A nanobody against a TlpA family protein disulfide reductase

The starting design is a 112-residue nanobody that sits against a TlpA family protein disulfide reductase from Halohasta, using a face of its framework as well as all three CDR loops.

Target sequence: MNRRRLLAGLAGVGVVGGGWAASSGWAADDGAIDDTPTAEFTVETIDAPGSSAGTLTVPGNRPMLVDFVSVGCEVCSDSMPALTEFQETRRESLRFVSLSTDPVGFSVEQSSLREWWADHDGAWPLGVDSQLSVANRLDVSSVPTAVVIDSEGQIRGRTSGRKSIEKLDSLVEPVL

Starting nanobody: EVQLVESGGGLVQAGGSLRLSCVASGITISNSVMAWYRQPPGNERDWVATINREKTKYADSVKGRFTVSRDNAKNTLYLQMNSLEPEDTATYYCWDNKADIWGQGTLVTVSS

The two are predicted to dock like this:
Amino acid sequence: MNRRRLLAGLAGVGVVGGGWAASSGWAADDGAIDDTPTAEFTVETIDAPGSSAGTLTVPGNRPMLVDFVSVGCEVCSDSMPALTEFQETRRESLRFVSLSTDPVGFSVEQSSLREWWADHDGAWPLGVDSQLSVANRLDVSSVPTAVVIDSEGQIRGRTSGRKSIEKLDSLVEPVL
Amino acid sequence: EVQLVESGGGLVQAGGSLRLSCVASGITISNSVMAWYRQPPGNERDWVATINREKTKYADSVKGRFTVSRDNAKNTLYLQMNSLEPEDTATYYCWDNKADIWGQGTLVTVSS
Repeated sequence: MNRRRLLAGLAGVGVVGGGWAASSGWAADDGAIDDTPTAEFTVETIDAPGSSAGTLTVPGNRPMLVDFVSVGCEVCSDSMPALTEFQETRRESLRFVSLSTDPVGFSVEQSSLREWWADHDGAWPLGVDSQLSVANRLDVSSVPTAVVIDSEGQIRGRTSGRKSIEKLDSLVEPVL
Repeated sequence: EVQLVESGGGLVQAGGSLRLSCVASGITISNSVMAWYRQPPGNERDWVATINREKTKYADSVKGRFTVSRDNAKNTLYLQMNSLEPEDTATYYCWDNKADIWGQGTLVTVSS
């Protein structure tokens, strides 16, 4: 199937919740939330400022902020100053990774992603989620979105849209 | 053909300084994002420093001790390494984003 998805929408969760709208309010099959998120999984990182190519365990042994971005996303670009400042102040208590949802290797060159990263002062691990497998795993349907995962692998918060220090502080409070 | 050639590595005592050079041929480096990486013996390659136009960024482990710069007239990227520590022992690689190429590396050994 075509992997080009509209990231402005609640596709994955909303589609599952479509059973909610199609079934009666008495159907509680959306209770699949009792499935505990996988405690650990890996993402692939690339060489970029603050990042070396390889694999990164999420969340590993510390709480982790997973950020989803795209180079063509103006709100993502506008949010990078806040995210950069936030990362600088929190990097000792919280791990960071940003994942590009761009179709890298097809319509987006990896070098263009790296240039975007450098231009926006990114300096922490950067990976590629072009198949949207990590985004789907974390119920992310739009960029920019940040998800916070505790050291047990449980999702403790998420926020979509323009980032500010205040939103990021609120997002990570449960894991500090 | 596009090449990056590092030089300036060697043996130095802790607290000493070295300057690495990366000479580019076949490309002009003045507008490219370039970086230094290092690979300690038996370990993965780590990011050290990036230069993007006039902006520089450094890994925490080298900040304040290392300086990346470039000389556009000589088409050369530099890494000035001061206050060297044994943990800085590694093969240092120059990298260019636009061409997505690496140099062959230059070995730096810091003895205590």

Residues are numbered sequentially along each chain, without an antibody numbering scheme. All structures here are computational predictions, and every outcome comes from evaluating the modelled interface, not from measurement.

The framework holds the target loop running from Asp47 to Ser52. The nanobody's Tyr37 rests against both of those residues and hydrogen bonds to the loop's backbone, while its Trp47, Trp102 and CDR2 residue Thr50 supply further packing. Nanobody Arg45 forms a salt bridge with target Asp47, and nanobody Asp60 forms another with target Arg91.

The CDRs gather around a target helix and its flanks. Val33 in CDR1 lies against target Glu115 and Ala118. In CDR2, Asn52 meets target Ala118 and Asp119, while Lys55 and Lys57 reach target Asp121. In CDR3, Trp95, Asn97 and Asp100 converge on target Arg114. This design is the first baseline, and a mutant replaces the baseline only when the calculation favors it.

The first mutant combines N97R and D100E, and it is predicted to bind much more weakly. In the baseline, Asn97 hydrogen bonds to the backbone of target Ser111 and lies against Ser111 and Arg114, while Asp100 forms a salt bridge with that arginine. The mutant cannot be placed reliably, so its contacts are unknown. A new positive charge near Arg114 and a longer acid are both plausible causes.

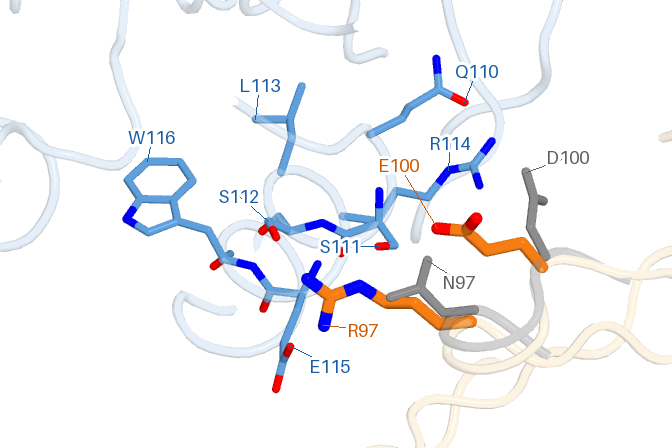
N97R and D100E laid onto the baseline pose, with old side chains in gray, new ones in orange and target residues Gln110 through Trp116 in blue. Each close-up shows one of several predicted models, with close polar atoms joined by dashes; only those that persist from model to model count as bonds in the text.

The substitution N52T is predicted to weaken binding. Asn52 in CDR2 rests on target Ala118 and hydrogen bonds to Asp119, whereas threonine only grazes Ala118. Nanobody Lys57 also loses its contact with target Asp121. Threonine is polar too, but its hydroxyl sits closer to the backbone and probably lacks the reach of the amide.

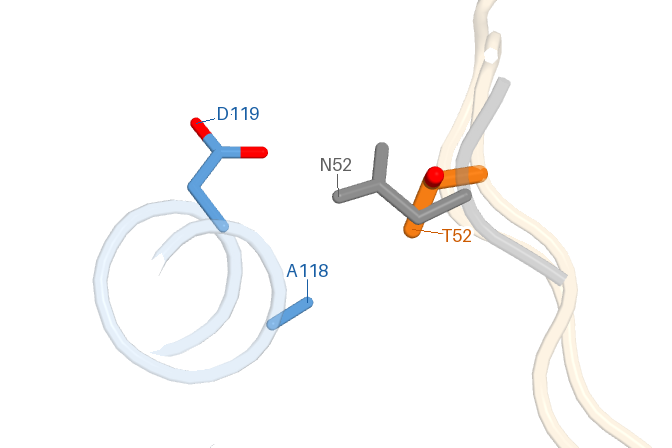
N52T beside target Ala118 and Asp119.

D100Y is strongly disfavored by the calculation. It replaces the CDR3 carboxylate that pairs with target Arg114 with a large neutral ring, and no dependable binding geometry emerges. An aromatic ring can stack against arginine, but here that appears to be a poor exchange for a small, oppositely charged partner.

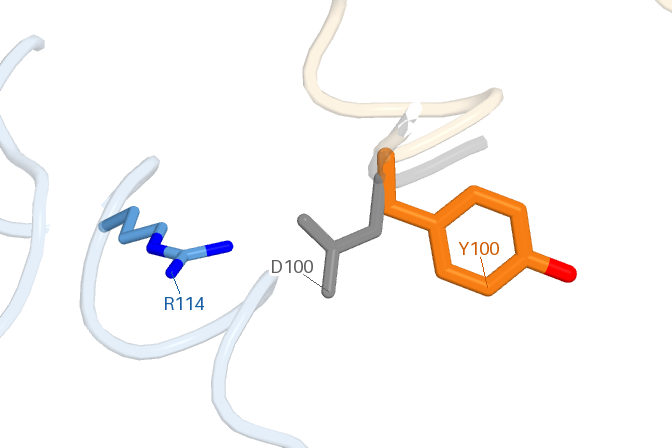
D100Y overlaid on the baseline pose beside target Arg114.

With V33D and D100N together, the nanobody is predicted to bind far more weakly. The first substitution puts an acid where valine lay against target Glu115 and Ala118, and the second neutralizes the partner of target Arg114. The model settles on no clear pose. Repulsion from Glu115 and loss of the salt bridge could each contribute.

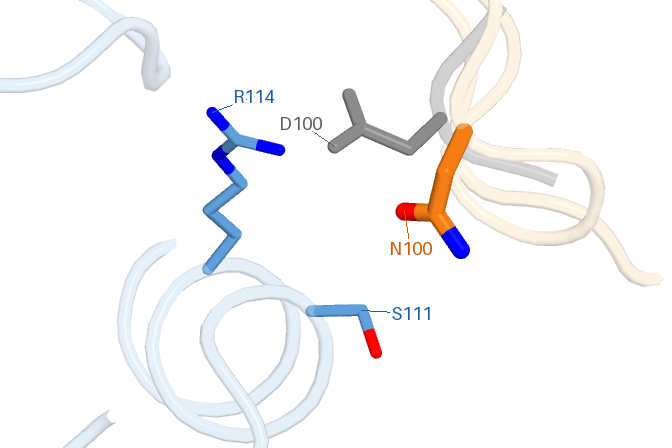
D100N from the double mutant, laid onto the baseline pose near target Ser111 and Arg114.

Pairing R53V with D100L is predicted to weaken binding greatly. Arg53 in CDR2 only brushes target Glu115, whereas Asp100 has a salt bridge with target Arg114 to lose. Leucine branches much as aspartate does but offers arginine neither charge nor hydrogen bonds. That is a plausible cause, although with two changes and no trustworthy pose, the valine cannot be cleared.

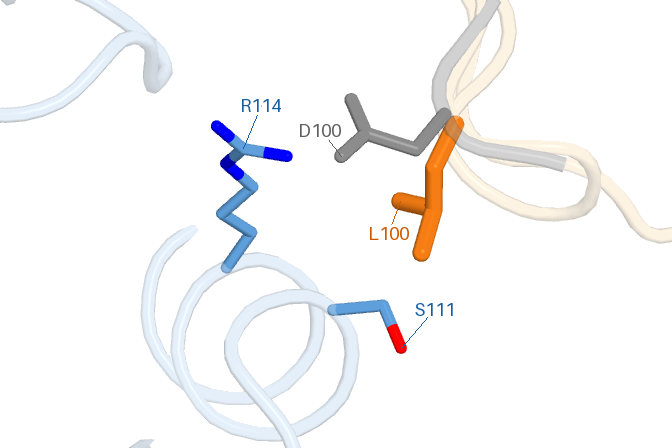
D100L superimposed on the baseline pose, with target Ser111 and Arg114.

The R53K mutant is predicted to bind more tightly. Where arginine made only glancing contact with target Glu115, lysine forms a salt bridge with target Asp119, and the neighboring nanobody Asn52 gains a hydrogen bond to the backbone of target Ala118. Since the charge is unchanged, the gain probably comes from geometry, with the shorter, slimmer side chain better placed to meet the acid. R53K is carried forward into the baseline.

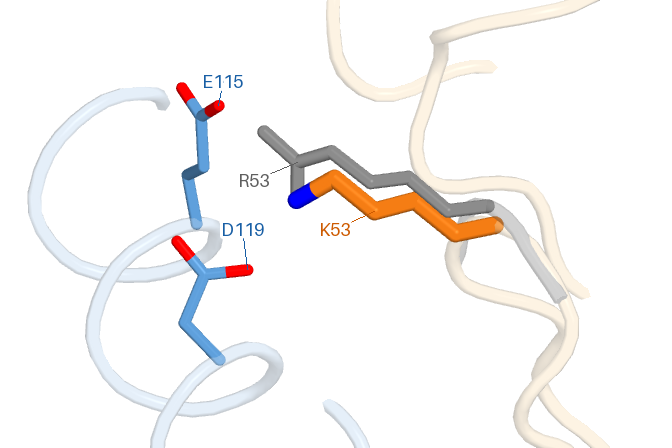
R53K with target Glu115 and Asp119.

On this baseline, the calculation strongly disfavors N97T combined with D100S. Both CDR3 side chains remain polar, but short hydroxyl groups may be unable to reproduce the amide's bond to the backbone of target Ser111 or the acid's pairing with Arg114. The mutant's placement is too uncertain to show which matters more.

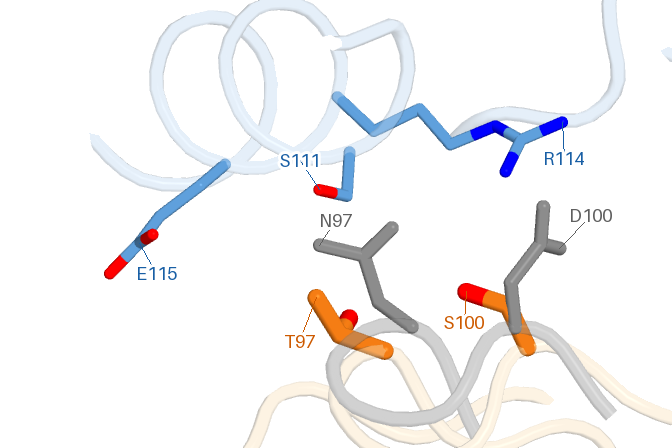
N97T and D100S laid onto the baseline pose near target Ser111, Arg114 and Glu115.

D100Y, now made alongside Lys53, is again predicted to bind much more weakly. As before, replacing the partner of target Arg114 with tyrosine leaves no reliable pose. The added salt bridge in CDR2 apparently cannot compensate for this change in CDR3.

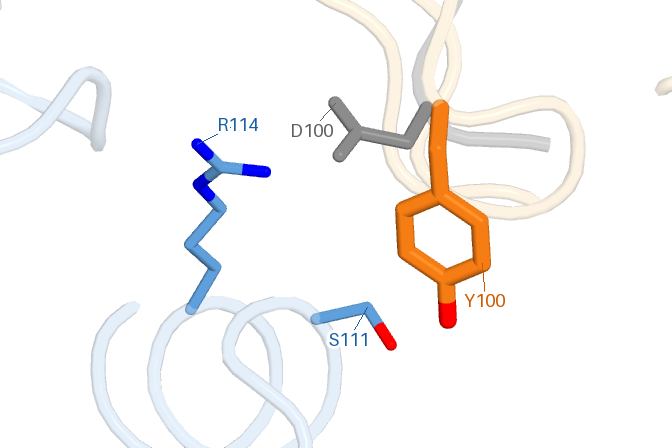
D100Y overlaid on the baseline pose, with target Ser111 and Arg114.

N52L together with N97R is predicted to weaken binding sharply. Asn52 in the baseline hydrogen bonds to target Asp119 and the backbone of Ala118, which a leucine side chain cannot do. Arginine at 97 replaces the amide that holds target Ser111 and brings positive charge toward Arg114. Either change could explain why the complex cannot be modelled with confidence.

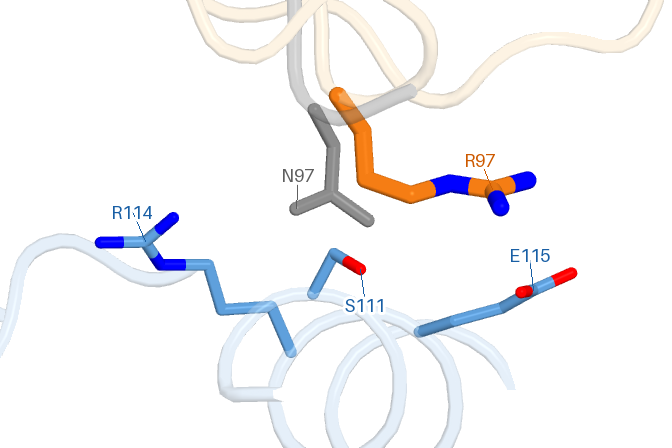
N97R from the double mutant, laid onto the baseline pose beside target Ser111, Arg114 and Glu115.

The mutant carrying K57F and N97R is heavily disfavored by the calculation. Lys57 lay against target Asp121 and Ala123, and phenylalanine brings a rigid, nonpolar ring to that partly acidic surface. With no credible pose, its effect cannot be separated from that of placing arginine near target Arg114.

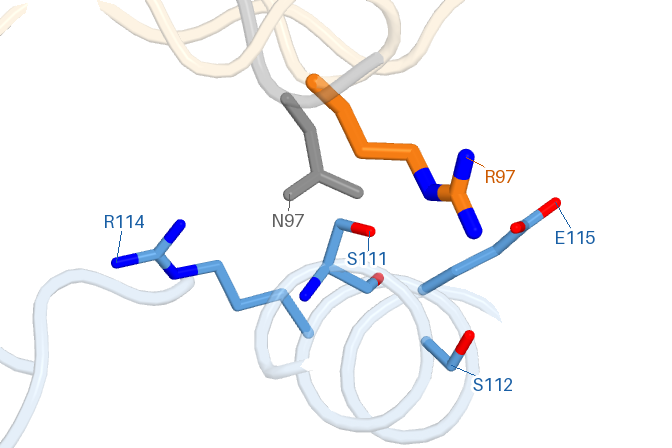
N97R superimposed on the baseline pose among target Ser111, Ser112, Arg114 and Glu115.

V33M with N97Y gives a nanobody predicted to bind more weakly. Methionine keeps the valine's contact with target Ala118 but exchanges Glu115 for Pro49. Tyrosine lies against target Arg114 and gives up the hydrogen bond to Ser111. Elsewhere, nanobody Lys57 gains a salt bridge with target Glu88 and nanobody Trp95 reaches target Asp47, but Asn52 in CDR2 loses its hold on Ala118 and Asp119. The larger side chains seem to shift the interface at the expense of several well-placed hydrogen bonds.

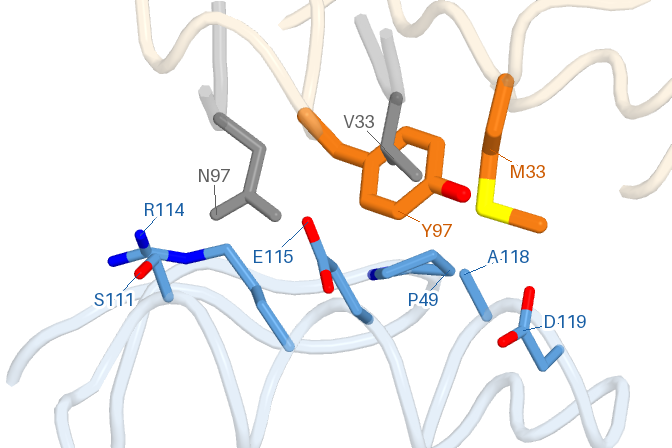
V33M and N97Y with target Pro49, Ser111, Arg114, Glu115, Ala118 and Asp119.

The calculation disfavors T50I. Isoleucine touches target Pro49 just as threonine did, so the differences lie around it. Nanobody Asp46, Trp47 and Lys57 gain hydrogen bonds to the target, while nanobody Tyr37, Trp47 and Asn52 lose their packing against target Asp47, Pro49 and Ala118, respectively. The extra bulk may loosen the fit of its neighbors, though these mixed changes do not clearly explain the result.

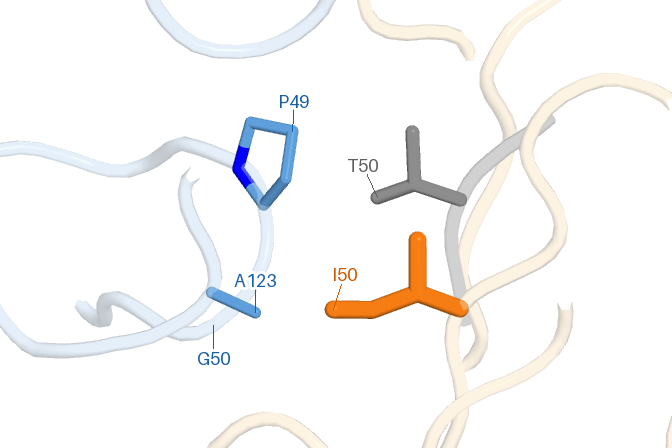
T50I near target Pro49, Gly50 and Ala123.

N97R alone is predicted to weaken binding severely. No convincing pose remains once arginine replaces the asparagine that contacts target Ser111 and Arg114. This substitution is therefore damaging by itself, and the earlier pairs containing it say little about their other members. Since a mutant with bulky tyrosine here still docks, repulsion from Arg114 is a likelier cause than size alone.

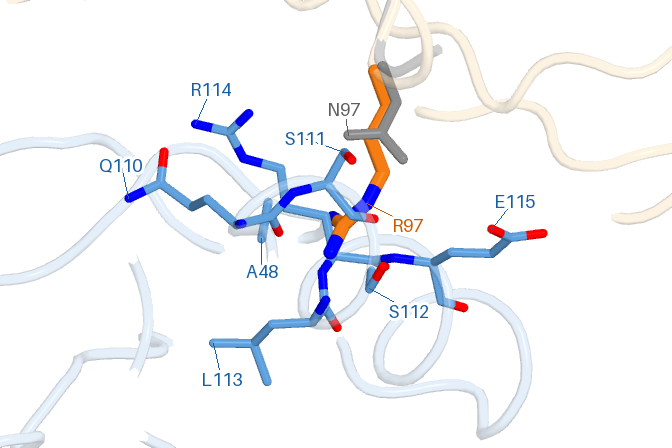
N97R laid onto the baseline pose, with target Ala48 and Gln110 through Glu115.

A mutant with K57R and D100N is predicted to bind more weakly. Arg57 keeps the contact with target Ala123 and leaves Asp121 for a salt bridge with Glu88, while Asn100 still touches target Arg114 but cannot pair with its charge. Among other gains, the backbone of nanobody Tyr58 bonds to target Arg91. However, nanobody Trp47 loses target Pro49, and Asn52 in CDR2 loses its packing on Ala118 and its bond to Asp119. The losses apparently outweigh the gains, but neither substitution can be singled out.

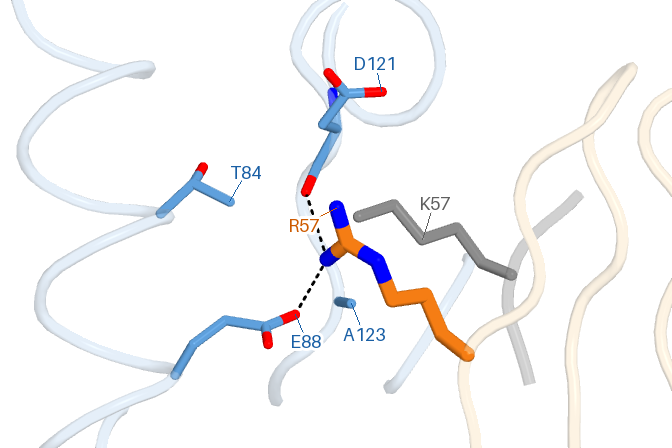
K57R among target Thr84, Glu88, Asp121 and Ala123.

N52F and K55S together are strongly disfavored by the calculation. Phenylalanine removes the amide that bonds to target Ala118 and Asp119, and serine removes the charge that pairs with target Asp121. The mutant has no well-defined position on the target, plausibly because CDR2 has lost two polar links to this acidic patch at once.

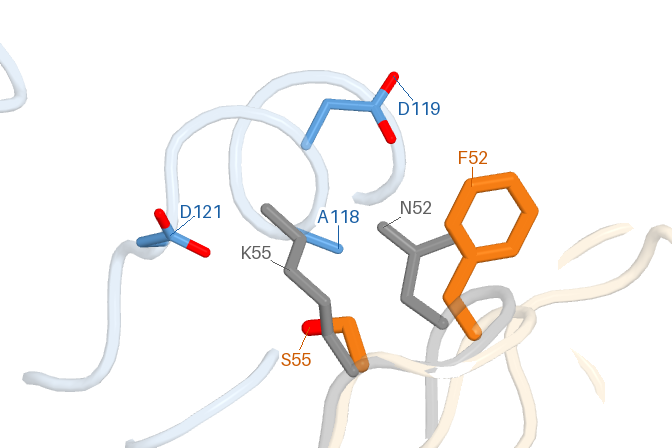
N52F and K55S overlaid on the baseline pose beside target Ala118, Asp119 and Asp121.

With K53L, predicted binding is much weaker. Leucine cannot keep the lysine's salt bridge to target Asp119, and the complex is no longer placed with confidence. The original arginine supported a pose without that bridge, so positive charge or polarity near the target's acids probably matters beyond the single ion pair.

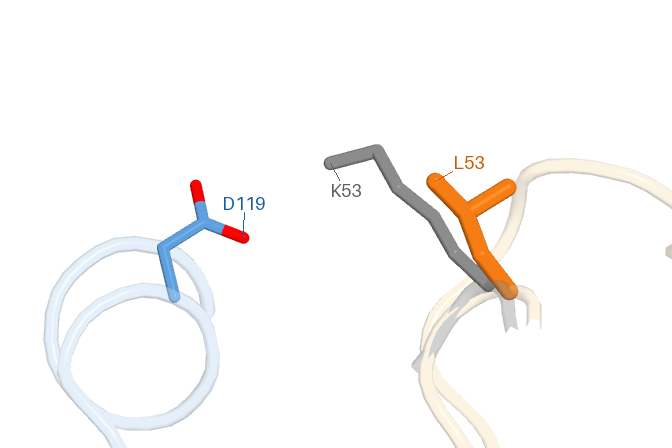
K53L laid onto the baseline pose next to target Asp119.

Combining T50W with N97A is predicted to weaken binding greatly. Tryptophan extends the threonine's contact with target Pro49 to Ala48, and nanobody Asp46 and Trp47 add contacts along the same loop. Alanine gives up the asparagine's side-chain interactions, leaving a bond from its backbone to target Arg114. Nanobody Lys53 also loses its salt bridge with target Asp119. More contact at the loop seems not to repay the losses around the helix, whichever substitution causes them.

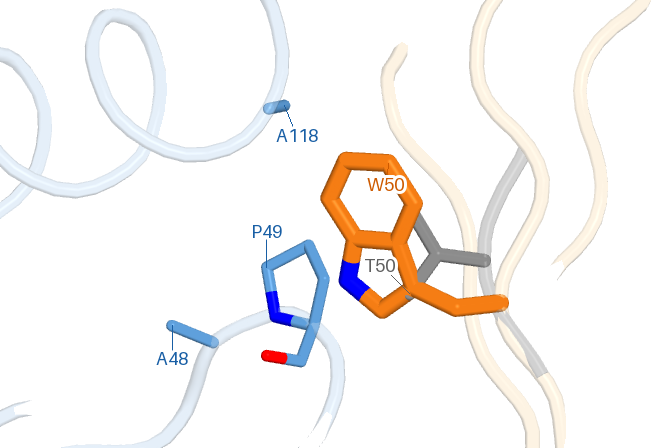
T50W with target Ala48, Pro49 and Ala118.

The mutant with K57S and Y58T is predicted to bind much more tightly. Lys57 lay against target Asp121 and Ala123, whereas serine only skims Ala123. Tyr58 had no consistent contact, but Thr58 bonds through its backbone to target Arg91. In CDR3, Trp95 gains packing against target Asp47 and Ala48, and the backbone of Asn97 bonds to target Arg114. In exchange, nanobody Arg45 loses its backbone bond to target Ser52, and nanobody Trp47 and Asn52 lose packing against target Pro49 and Ala118. As the new side chains touch so little, trimming two large neighbors may simply let the nanobody seat better. Neither can be credited alone, and both are carried forward.

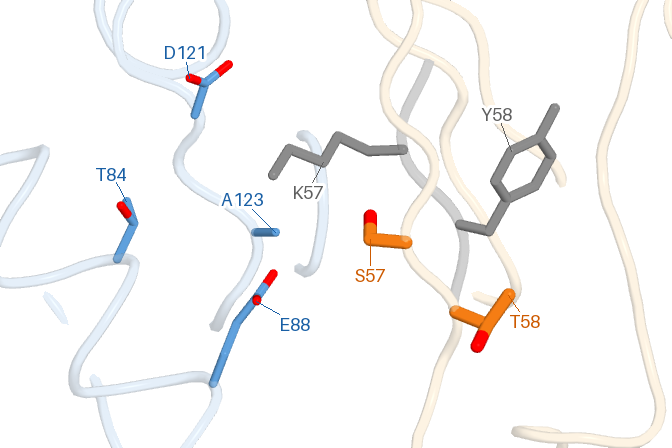
K57S and Y58T near target Thr84, Glu88, Asp121 and Ala123.

The best design overall thus carries R53K, K57S and Y58T, all in CDR2. It is predicted to bind much more tightly than the starting nanobody, and its interface is modelled with confidence.

Final nanobody: EVQLVESGGGLVQAGGSLRLSCVASGITISNSVMAWYRQPPGNERDWVATINKEKTSTADSVKGRFTVSRDNAKNTLYLQMNSLEPEDTATYYCWDNKADIWGQGTLVTVSS

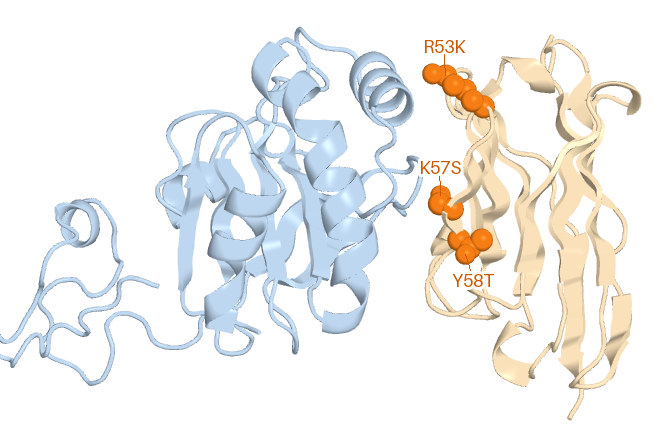
The whole final complex, with the target in pale blue, the nanobody in pale orange and the side chains changed by R53K, K57S and Y58T as orange spheres.

Against this target, the predictions favor a binder that holds both the loop from Asp47 to Ser52 and the helix bearing Arg114 and Ala118. In the final model the loop is met by the nanobody's aromatic Tyr37, Trp47, Trp95 and Trp102, while nanobody Arg45, Lys55 and Asp60 pair with target Asp47, Glu88 and Arg91, respectively. None of these positions was varied alone, so their importance is inferred from their contacts.

Along the helix, the predictions favor compact polar side chains on the binder: asparagine at 52 and 97, and aspartate at 100. Every mutant altering one of them is disfavored. Lysine is preferred at 53 over arginine or leucine. These preferences are better supported than any single bond, since in the final model Asp100 lies against target Arg114 without a clear salt bridge, and Lys53 is no longer among the main contacts.

The predictions also favor modest size, with valine at binder position 33, threonine at 50, and serine and threonine together at 57 and 58. They argue against added bulk at 50, hydrophobic replacements for the polar residues facing the helix, and arginine at 97, where it would approach the target's own Arg114.